Mutating an antibody Fv against bacterial ribonuclease Z

This site on bacterial ribonuclease Z posed a mixed chemical problem: acidic helical side chains, a lysine and exposed nonpolar groups all lay close together. Covering such a surface strips water from charges, a cost that new interactions have to repay.

Target sequence: MIVKKGANYTLIKPKAKDFDTFLAEFDALYKGLNQTNLILDLSKITNNSAKNINQLLPMLKQSKLLKKSFIVVAQAINIESISNQITCTPTLLEAKDILEMEMIERDLGF

Starting Fv: VH: EVQLQESGPSLVKPSQTLSLTCSVTGDSISILTLSWIRKFPGNKLEYMGYIDYDGETYYHPSLKSRISITRDTSKNQYYLQLNSVTTEDTATYYCARIFRGYWGQGTSVTVSS VL: DIVLTQSPATLSVTPGDSVSLSCRASQSVNRYLHWYQQKSHESPRLLIKYASESVSGIPSRFSGSGSGTDFTLSINSVETEDFGMYFCQQGSGETFTFGGGTKLEIK

Folding the sequences together gives this model.
């Protein structure tokens, strides 16, 4: 698992191509990462089903309670089946833009 | 809110380097993700590339050998450089915050001998 | 690159008419399709994002629909200020592309 620091976030890139392997590794590291905004770049995972992505919901809810962004990059089929609480976008560029907007909204008290 | 304004030469000779500046002004300016787009005669739009707020760049593959996008964050300025221009580079050039739908006014550049 | 084909190229209408503008993608762009208006000597103005989401400050007569490869911009009761060029733009991949545009002109 690759962990990189950006300007205002920590970028997570799985080395594994399987979602279950990624999830097990990420779950083990999450508590050490949840004090930062997170972008999970899952674009290389081969089985990004809505069911799989929805398993991130407990950690996403915890990050929201800590006032930190949790954004998923994936080109998943059946976007309609992903929980509307999960921010999922097709590119890292758009994920960074969404993060900027969420940070501005928090700074303004929304 | 921020405002975007393109500036630079309106006429450039073939084989020279086109250099444009996007100046950012307004309230509480932060480091931006900034795109460059051009509009050819005949209304064809081409996405040229970006520099994100981490300083990482992307260039359209057709321009990759000739294009450079840079910035000076202390001046709130972003730069486009296009080397070895030809008459086919004649266009109106825009800087934009593409995901916000905010574009500058555009600057018209003619490449002619 | 993903090709966006807009039709018709020109649409001549009388103010008060309702119109639909088409954008077709060469492959699925899911809902990552956006609509812009550009009047003469002006910058492009974002009208609709993500196929159908409204944009603040845009009149409600503008609406969008579609997903995947087929998208429509609808203008209910065209007003005189609506004449100009309309472009679709896709953002589903690293390279953004634009349609060739539809010119909305007075009949």
């Amino acid at each position: 698992m690759i962990v990189k620091k950006g300007a205002n976030y920590t970028l997570i890139k799985p080395k594994a191509k399987d979602f279950d392997t990624f999830l097990a590794e990420f779950d083990a590291l999450y508590k050490g990462l949840n004090q930062t905004n997170l972008i999970l770049d899952l674009s290389k995972i081969t089985n990004n089903s809505a069911k799989n992505i929805n398993q991130l919901l407990p950690m996403l809810k915890q990050s929201k309670l800590l006032k930190k962004s949790f954004i998923v990059v994936a080109q998943a089929i059946n976007i309609e089946s992903i929980s509307n609480q999960i921010t999922c976008t097709p590119t890292l560029l758009e994920a960074k833009d969404i993060l900027e907007m969420e940070m501005i909204e928090r700074d303004l008290g929304f | 809110e921020v405002q975007l304004q393109e500036s630079g030469p309106s006429l450039v000779k073939p084989s020279q380097t086109l250099s444009l500046t996007c100046s950012v002004t307004g309230d509480s300016i932060s480091i931006l993700t900034l795109s460059w787009i051009r509009k050819f005669p005949g209304n064809k739009l081409e996405y040229m590339g970006y520099i994100d707020y981490d300083g990482e760049t992307y260039y359209h593959p057709s321009l990759k050998s000739r294009i450079s996008i840079t910035r000076d964050t202390s001046k709130n300025q972003y730069y486009l450089q296009l080397n070895s221009v030809t008459t086919e580079d004649t266009a109106t050039y825009y800087c934009a915050r593409i995901f916000r739908g905010y574009w500058g006014q555009g600057t018209s550049v003619t490449v002619s001998s | 690159d993903i090709v966006l084909t807009q039709s018709p190229a020109t649409l001549s209408v009388t103010p008060g008419d309702s119109v639909s503008l088409s954008c077709r993608a060469s492959q699925s762009v899911n809902r990552y399709l956006h609509w812009y208006q550009q009047k003469s000597h002006e910058s492009p103005r974002l009208l609709i994002k993500y196929a159908s989401e409204s944009v603040s400050g845009i009149p409600s007569r503008f609406s969008g629909s579609g997903s995947g490869t087929d998208f429509t911009l609808s203008i209910n009761s065209v007003e005189t200020e609506d004449f100009g060029m309309y472009f679709c733009q896709q953002g589903s991949g690293e390279t953004f592309t634009f349609g060739g545009g539809t010119k909305l002109e007075i009949k």

All structures and binding outcomes here were computational predictions, and none was measured. Numbering runs sequentially along each chain and follows no antibody scheme.

1. The first variant combined heavy-chain T33->I/Y53->D/R97->T. Originally, the threonine touched target L93, the tyrosine lay against target A7, Y9 and K96, and the arginine paired with target E100. The variant was far inferior by the score and was dropped. No reliable binding pose emerged, so contacts could not explain the result, though losing an aromatic ring and a salt bridge together was a plausible cause.

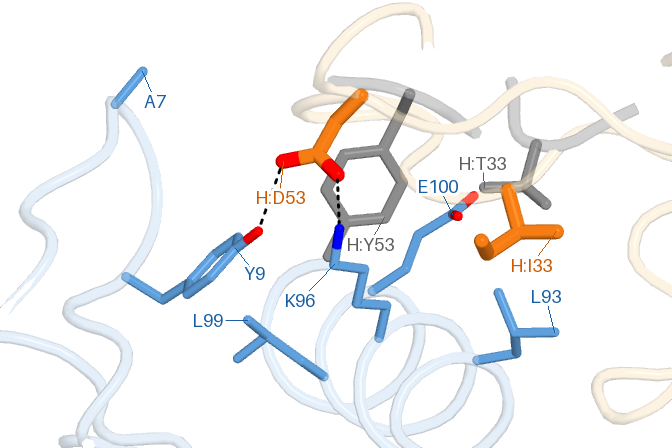
Heavy-chain Y53->D/T33->I near target Y9, L93 and K96, with old side chains gray, new ones orange and target residues blue. The close-ups each come from a single predicted structure, whose polar contacts are dashed; the discussion ignores those that don't recur across predictions.

2. Light-chain G93->S changed a CDR-L3 glycine that grazed target T91. By the score this variant was superior, and it became the parent sequence. The serine only brushed target Q75 and T91, but neighboring light-chain E94 now rested against target T91. Serine is less flexible than glycine and may have steadied the loop.

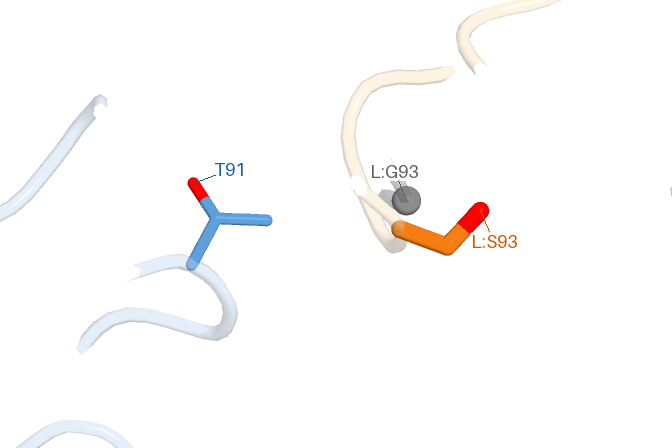
Light-chain G93->S beside target T91.

3. Heavy-chain Y53->D was paired with light-chain R31->T/Y32->F. The heavy-chain tyrosine had contacted target Y9 and K96, while in CDR-L1 the arginine skimmed target I79 and the tyrosine covered target I79 and P90. The combination proved far inferior by the score. Both light-chain replacements kept their contacts, and the aspartate bonded to target Y9 and K96, but heavy-chain R100 lost its salt bridge to target D97. New polar bonds perhaps could not replace the heavy-chain ring, although no mutation was isolated.

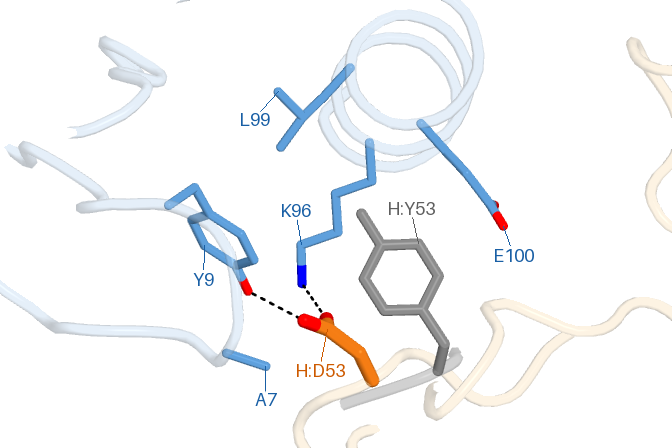
Heavy-chain Y53->D among target A7, Y9, K96, L99 and E100.

4. Light-chain S92->Y replaced a CDR-L3 serine whose backbone hydrogen-bonded to target Q75. The result was superior by the score and was carried forward. Tyrosine kept that bond and laid its ring against target Q75 and P90. The added packing, which suits a proline, probably outweighed the loss of a salt bridge between heavy-chain D54 and target K96.

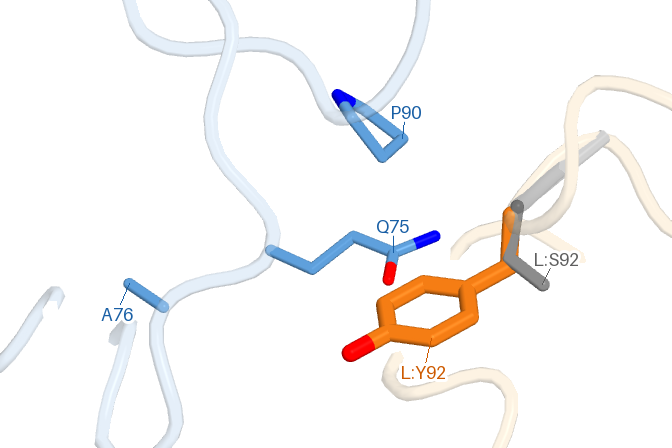
Light-chain S92->Y with target Q75, A76 and P90.

5. Next came heavy-chain R97->G/R100->K with light-chain Y50->F. Both CDR-H3 arginines had paired with target E100, the second also reaching target D97 and M101, and the tyrosine had hydrogen-bonded to target E94. By the score, this was far inferior to the parent sequence. Glycine made no lasting contact, lysine kept target E100 and M101 but missed D97, and phenylalanine packed without the hydrogen bond. Together, the mutations likely left the acidic helix short of partners.

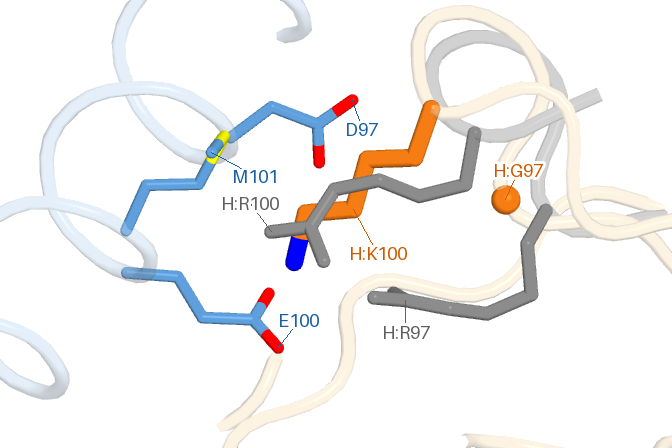
Heavy-chain R97->G/R100->K facing target D97, E100 and M101.

6. Heavy-chain Y53->F accompanied light-chain R31->K/S52->T. The tyrosine had touched target Y9 and K96, hydrogen-bonding to the latter's backbone, whereas neither light-chain residue held a stable contact. This variant was superior by the score, and all three mutations were kept. Phenylalanine settled among target N8, Y9, K96, L99, E100 and M103, and the lysine reached target I79. Removing the hydroxyl may have let the ring sit more snugly, but the credit could not be divided.

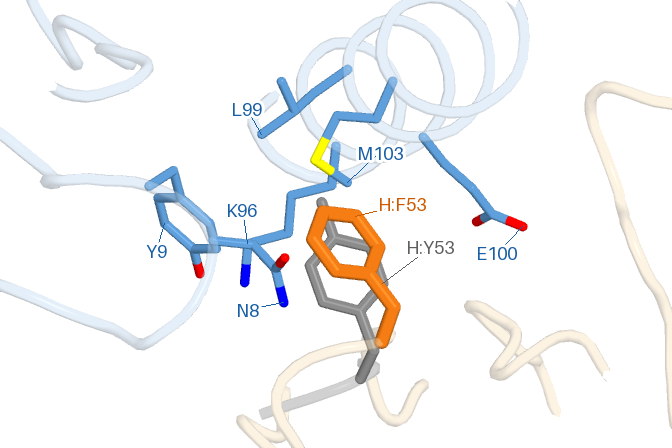
Heavy-chain Y53->F amid target N8, Y9, K96, L99, E100 and M103.

7. Heavy-chain Y58->G removed a CDR-H2 ring with no consistent target contact. The score was essentially unchanged, so the parent sequence stayed. Glycine made no contact either. Heavy-chain D54 gained bonds to target Y9 and K96 while heavy-chain T33 and Y50 lost hydrogen bonds, shifts that may have cancelled out.

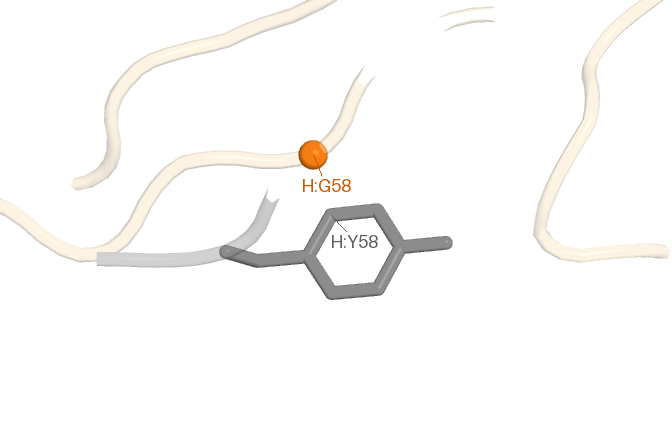
Heavy-chain Y58->G, with no target residue near enough to draw.

8. This variant carried heavy-chain T33->V and light-chain S93->T/F96->W. The old threonine hydrogen-bonded to target E100, the serine brushed target Q75 and T91, and the phenylalanine leaned on target T91 and L93. It came out inferior by the score. Valine touched target K96 but kept only the backbone bond to target E100, the new threonine remained peripheral, and tryptophan lost target T91. Either loss could have contributed.

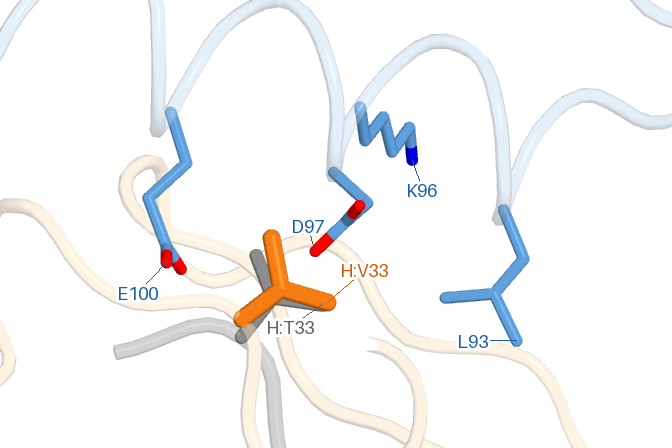
Heavy-chain T33->V near target L93, K96, D97 and E100.

9. Heavy-chain F53->I altered the CDR-H2 residue nestled between the target's Y9 loop and the helix around K96. The score rated it inferior. Isoleucine scarcely reached target Y9 and gave up the other contacts. Hydrophobicity alone was apparently insufficient, as a short, branched side chain lacks a ring's reach and flat face.

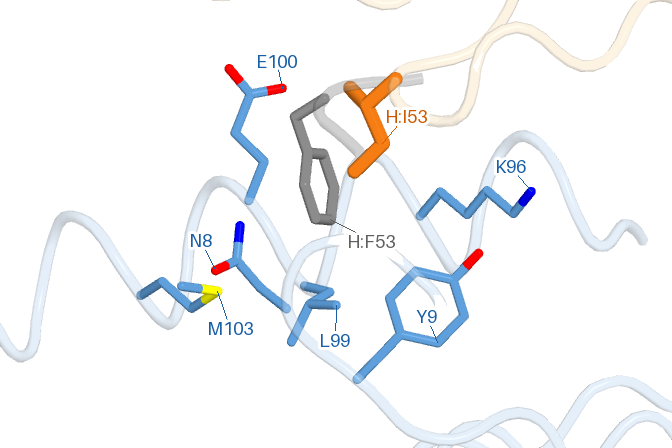
Heavy-chain F53->I with target N8, Y9, K96, L99, E100 and M103.

10. Heavy-chain D52->W exchanged a CDR-H2 aspartate that hydrogen-bonded to target Y9 and formed a salt bridge with target K96. The variant was inferior by the score. Tryptophan contacted target Y9, I39, K96 and L99, and heavy-chain E56 picked up a salt bridge to the lysine. However, heavy-chain Y50 lost target K96 and heavy-chain F53 lost target Y9, suggesting that the bulk disturbed its neighbors.

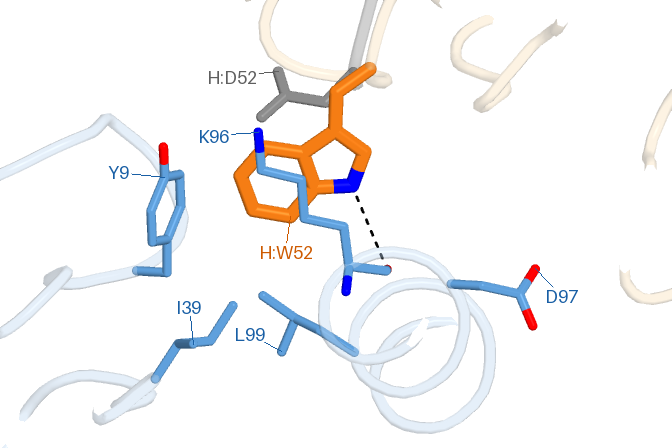
Heavy-chain D52->W beside target Y9, I39, K96 and L99.

11. Heavy-chain F53->K was tested with light-chain K31->E/E94->F. These positions had touched, respectively, the target patch around Y9 and K96, target I79 and, faintly, target T91. By the score the variant was far inferior. It could not be placed confidently on the target, so any explanation is tentative, but trading a ring for a positive charge near target K96 may have hurt.

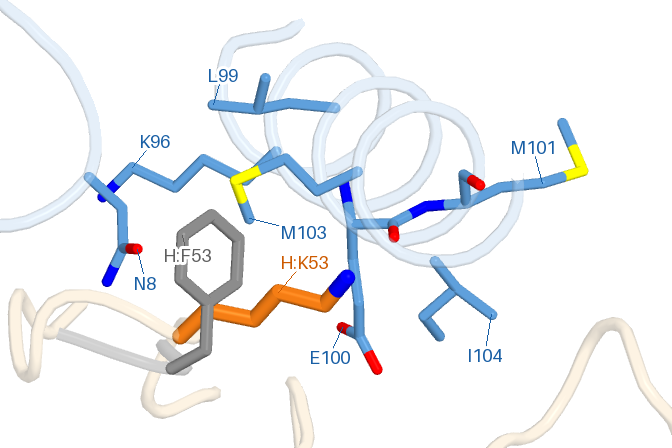
Heavy-chain F53->K laid onto the parent sequence's pose, near target K96, L99, E100 and M103.

12. Light-chain F96->W was then made alone, at the CDR-L3 position contacting target T91 and L93. It was inferior to the parent sequence by the score. Tryptophan retained target L93 but lost T91, with no changes elsewhere. The larger ring probably fitted less well, which could also account for part of the result in variant 8.

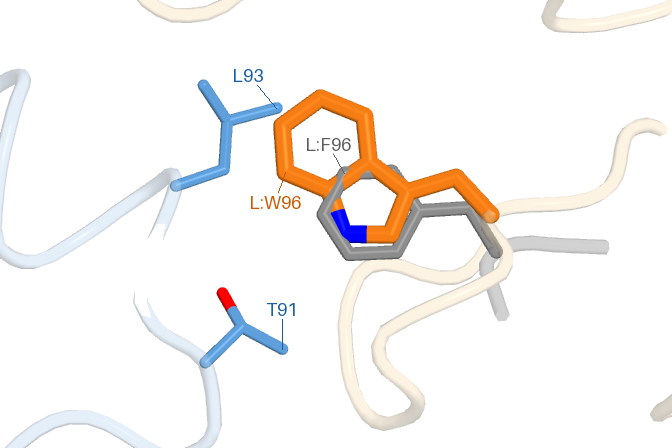
Light-chain F96->W next to target T91 and L93.

13. Heavy-chain T33->S/Y58->G joined light-chain G91->T. The threonine had hydrogen-bonded to target E100, the tyrosine had no lasting contact, and the glycine skimmed target P90, T91 and E94. Superior by the score, this variant became the parent sequence. The new residues made marginal contact at most. Elsewhere, heavy-chain D54 bonded to target Y9 and K96 and light-chain Y32 to the backbone of target C88, while heavy-chain Y50 and D52 lost hydrogen bonds. The benefit was probably indirect, and no single mutation could be credited, though heavy-chain Y58->G alone had been neutral.

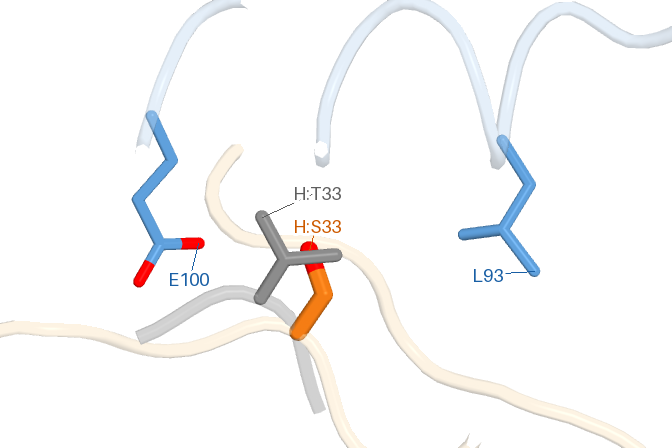
Heavy-chain T33->S near target L93 and E100.

14. Heavy-chain D54->N neutralized the CDR-H2 aspartate that hydrogen-bonded to target Y9 and paired with target K96. This mutation was inferior by the score. Asparagine made neither bond and merely grazed target A7, N8 and Y9. Since the two side chains are similar in size, the charge was likely what mattered.

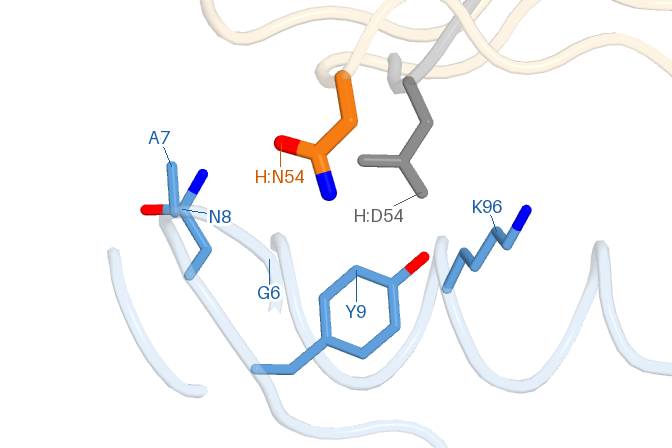
Heavy-chain D54->N with target A7, N8, Y9 and K96.

15. Heavy-chain S33->R/Y50->T came with light-chain Y32->H. The serine had lightly touched target L93 and E100, the heavy-chain tyrosine rested on target L93, and the light-chain tyrosine engaged target C88 and P90. The score placed this variant as far inferior. No dependable pose was available to show why, but crowding by arginine and the loss of two tyrosines were both possible causes.

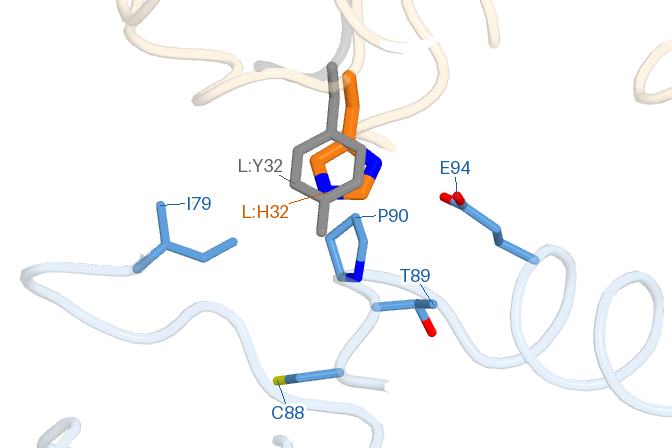
Light-chain Y32->H near target I79, C88 and P90.

16. Heavy-chain L32->I changed a CDR-H1 residue at the fringe of target E100. The variant was about level by the score and was not adopted. Isoleucine made the same glancing contact, so the altered branching presumably mattered little.

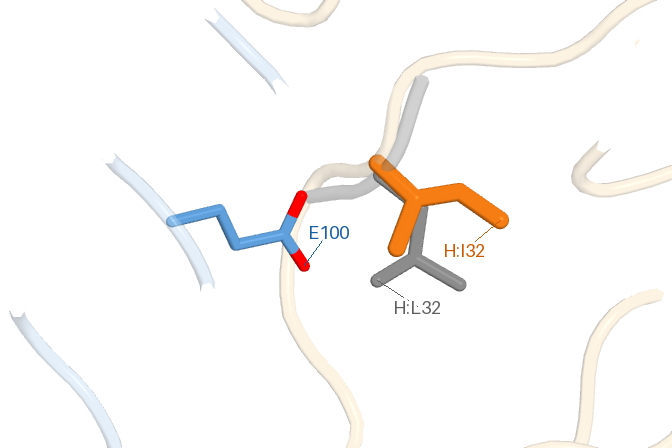
Heavy-chain L32->I beside target E100.

The best design was variant 13, far superior to the start by the score and with a confidently predicted interface. It carried heavy-chain T33->S/Y53->F/Y58->G and light-chain R31->K/S52->T/G91->T/S92->Y/G93->S.

Final Fv: VH: EVQLQESGPSLVKPSQTLSLTCSVTGDSISILSLSWIRKFPGNKLEYMGYIDFDGETGYHPSLKSRISITRDTSKNQYYLQLNSVTTEDTATYYCARIFRGYWGQGTSVTVSS VL: DIVLTQSPATLSVTPGDSVSLSCRASQSVNKYLHWYQQKSHESPRLLIKYATESVSGIPSRFSGSGSGTDFTLSINSVETEDFGMYFCQQTYSETFTFGGGTKLEIK

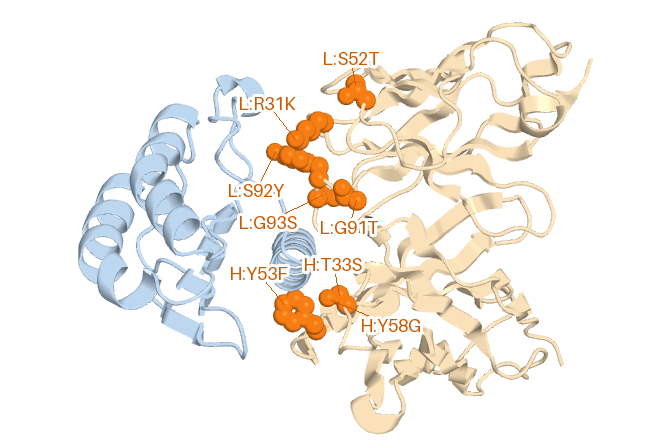
The final complex, with the target pale blue, the binder pale orange and side chains that differ from the start as orange spheres.

Around target Y9 and K96, the predictions favored an aromatic ring at heavy-chain 53, phenylalanine in the best design, flanked by aspartates at heavy-chain 52 and 54. Along the acidic helix, they favored keeping heavy-chain R97 and R100 for target D97 and E100, and light-chain Y50 for target E94, although these were only changed in combinations.

Other aromatic residues supplied much of the modelled packing: heavy-chain Y50 and F99 and light-chain F96 around target L93, and light-chain Y32 and Y92 over target P90. The predictions argued against tryptophan at heavy-chain 52 or light-chain 96, a non-aromatic residue at heavy-chain 53, and removing the charge at heavy-chain 54.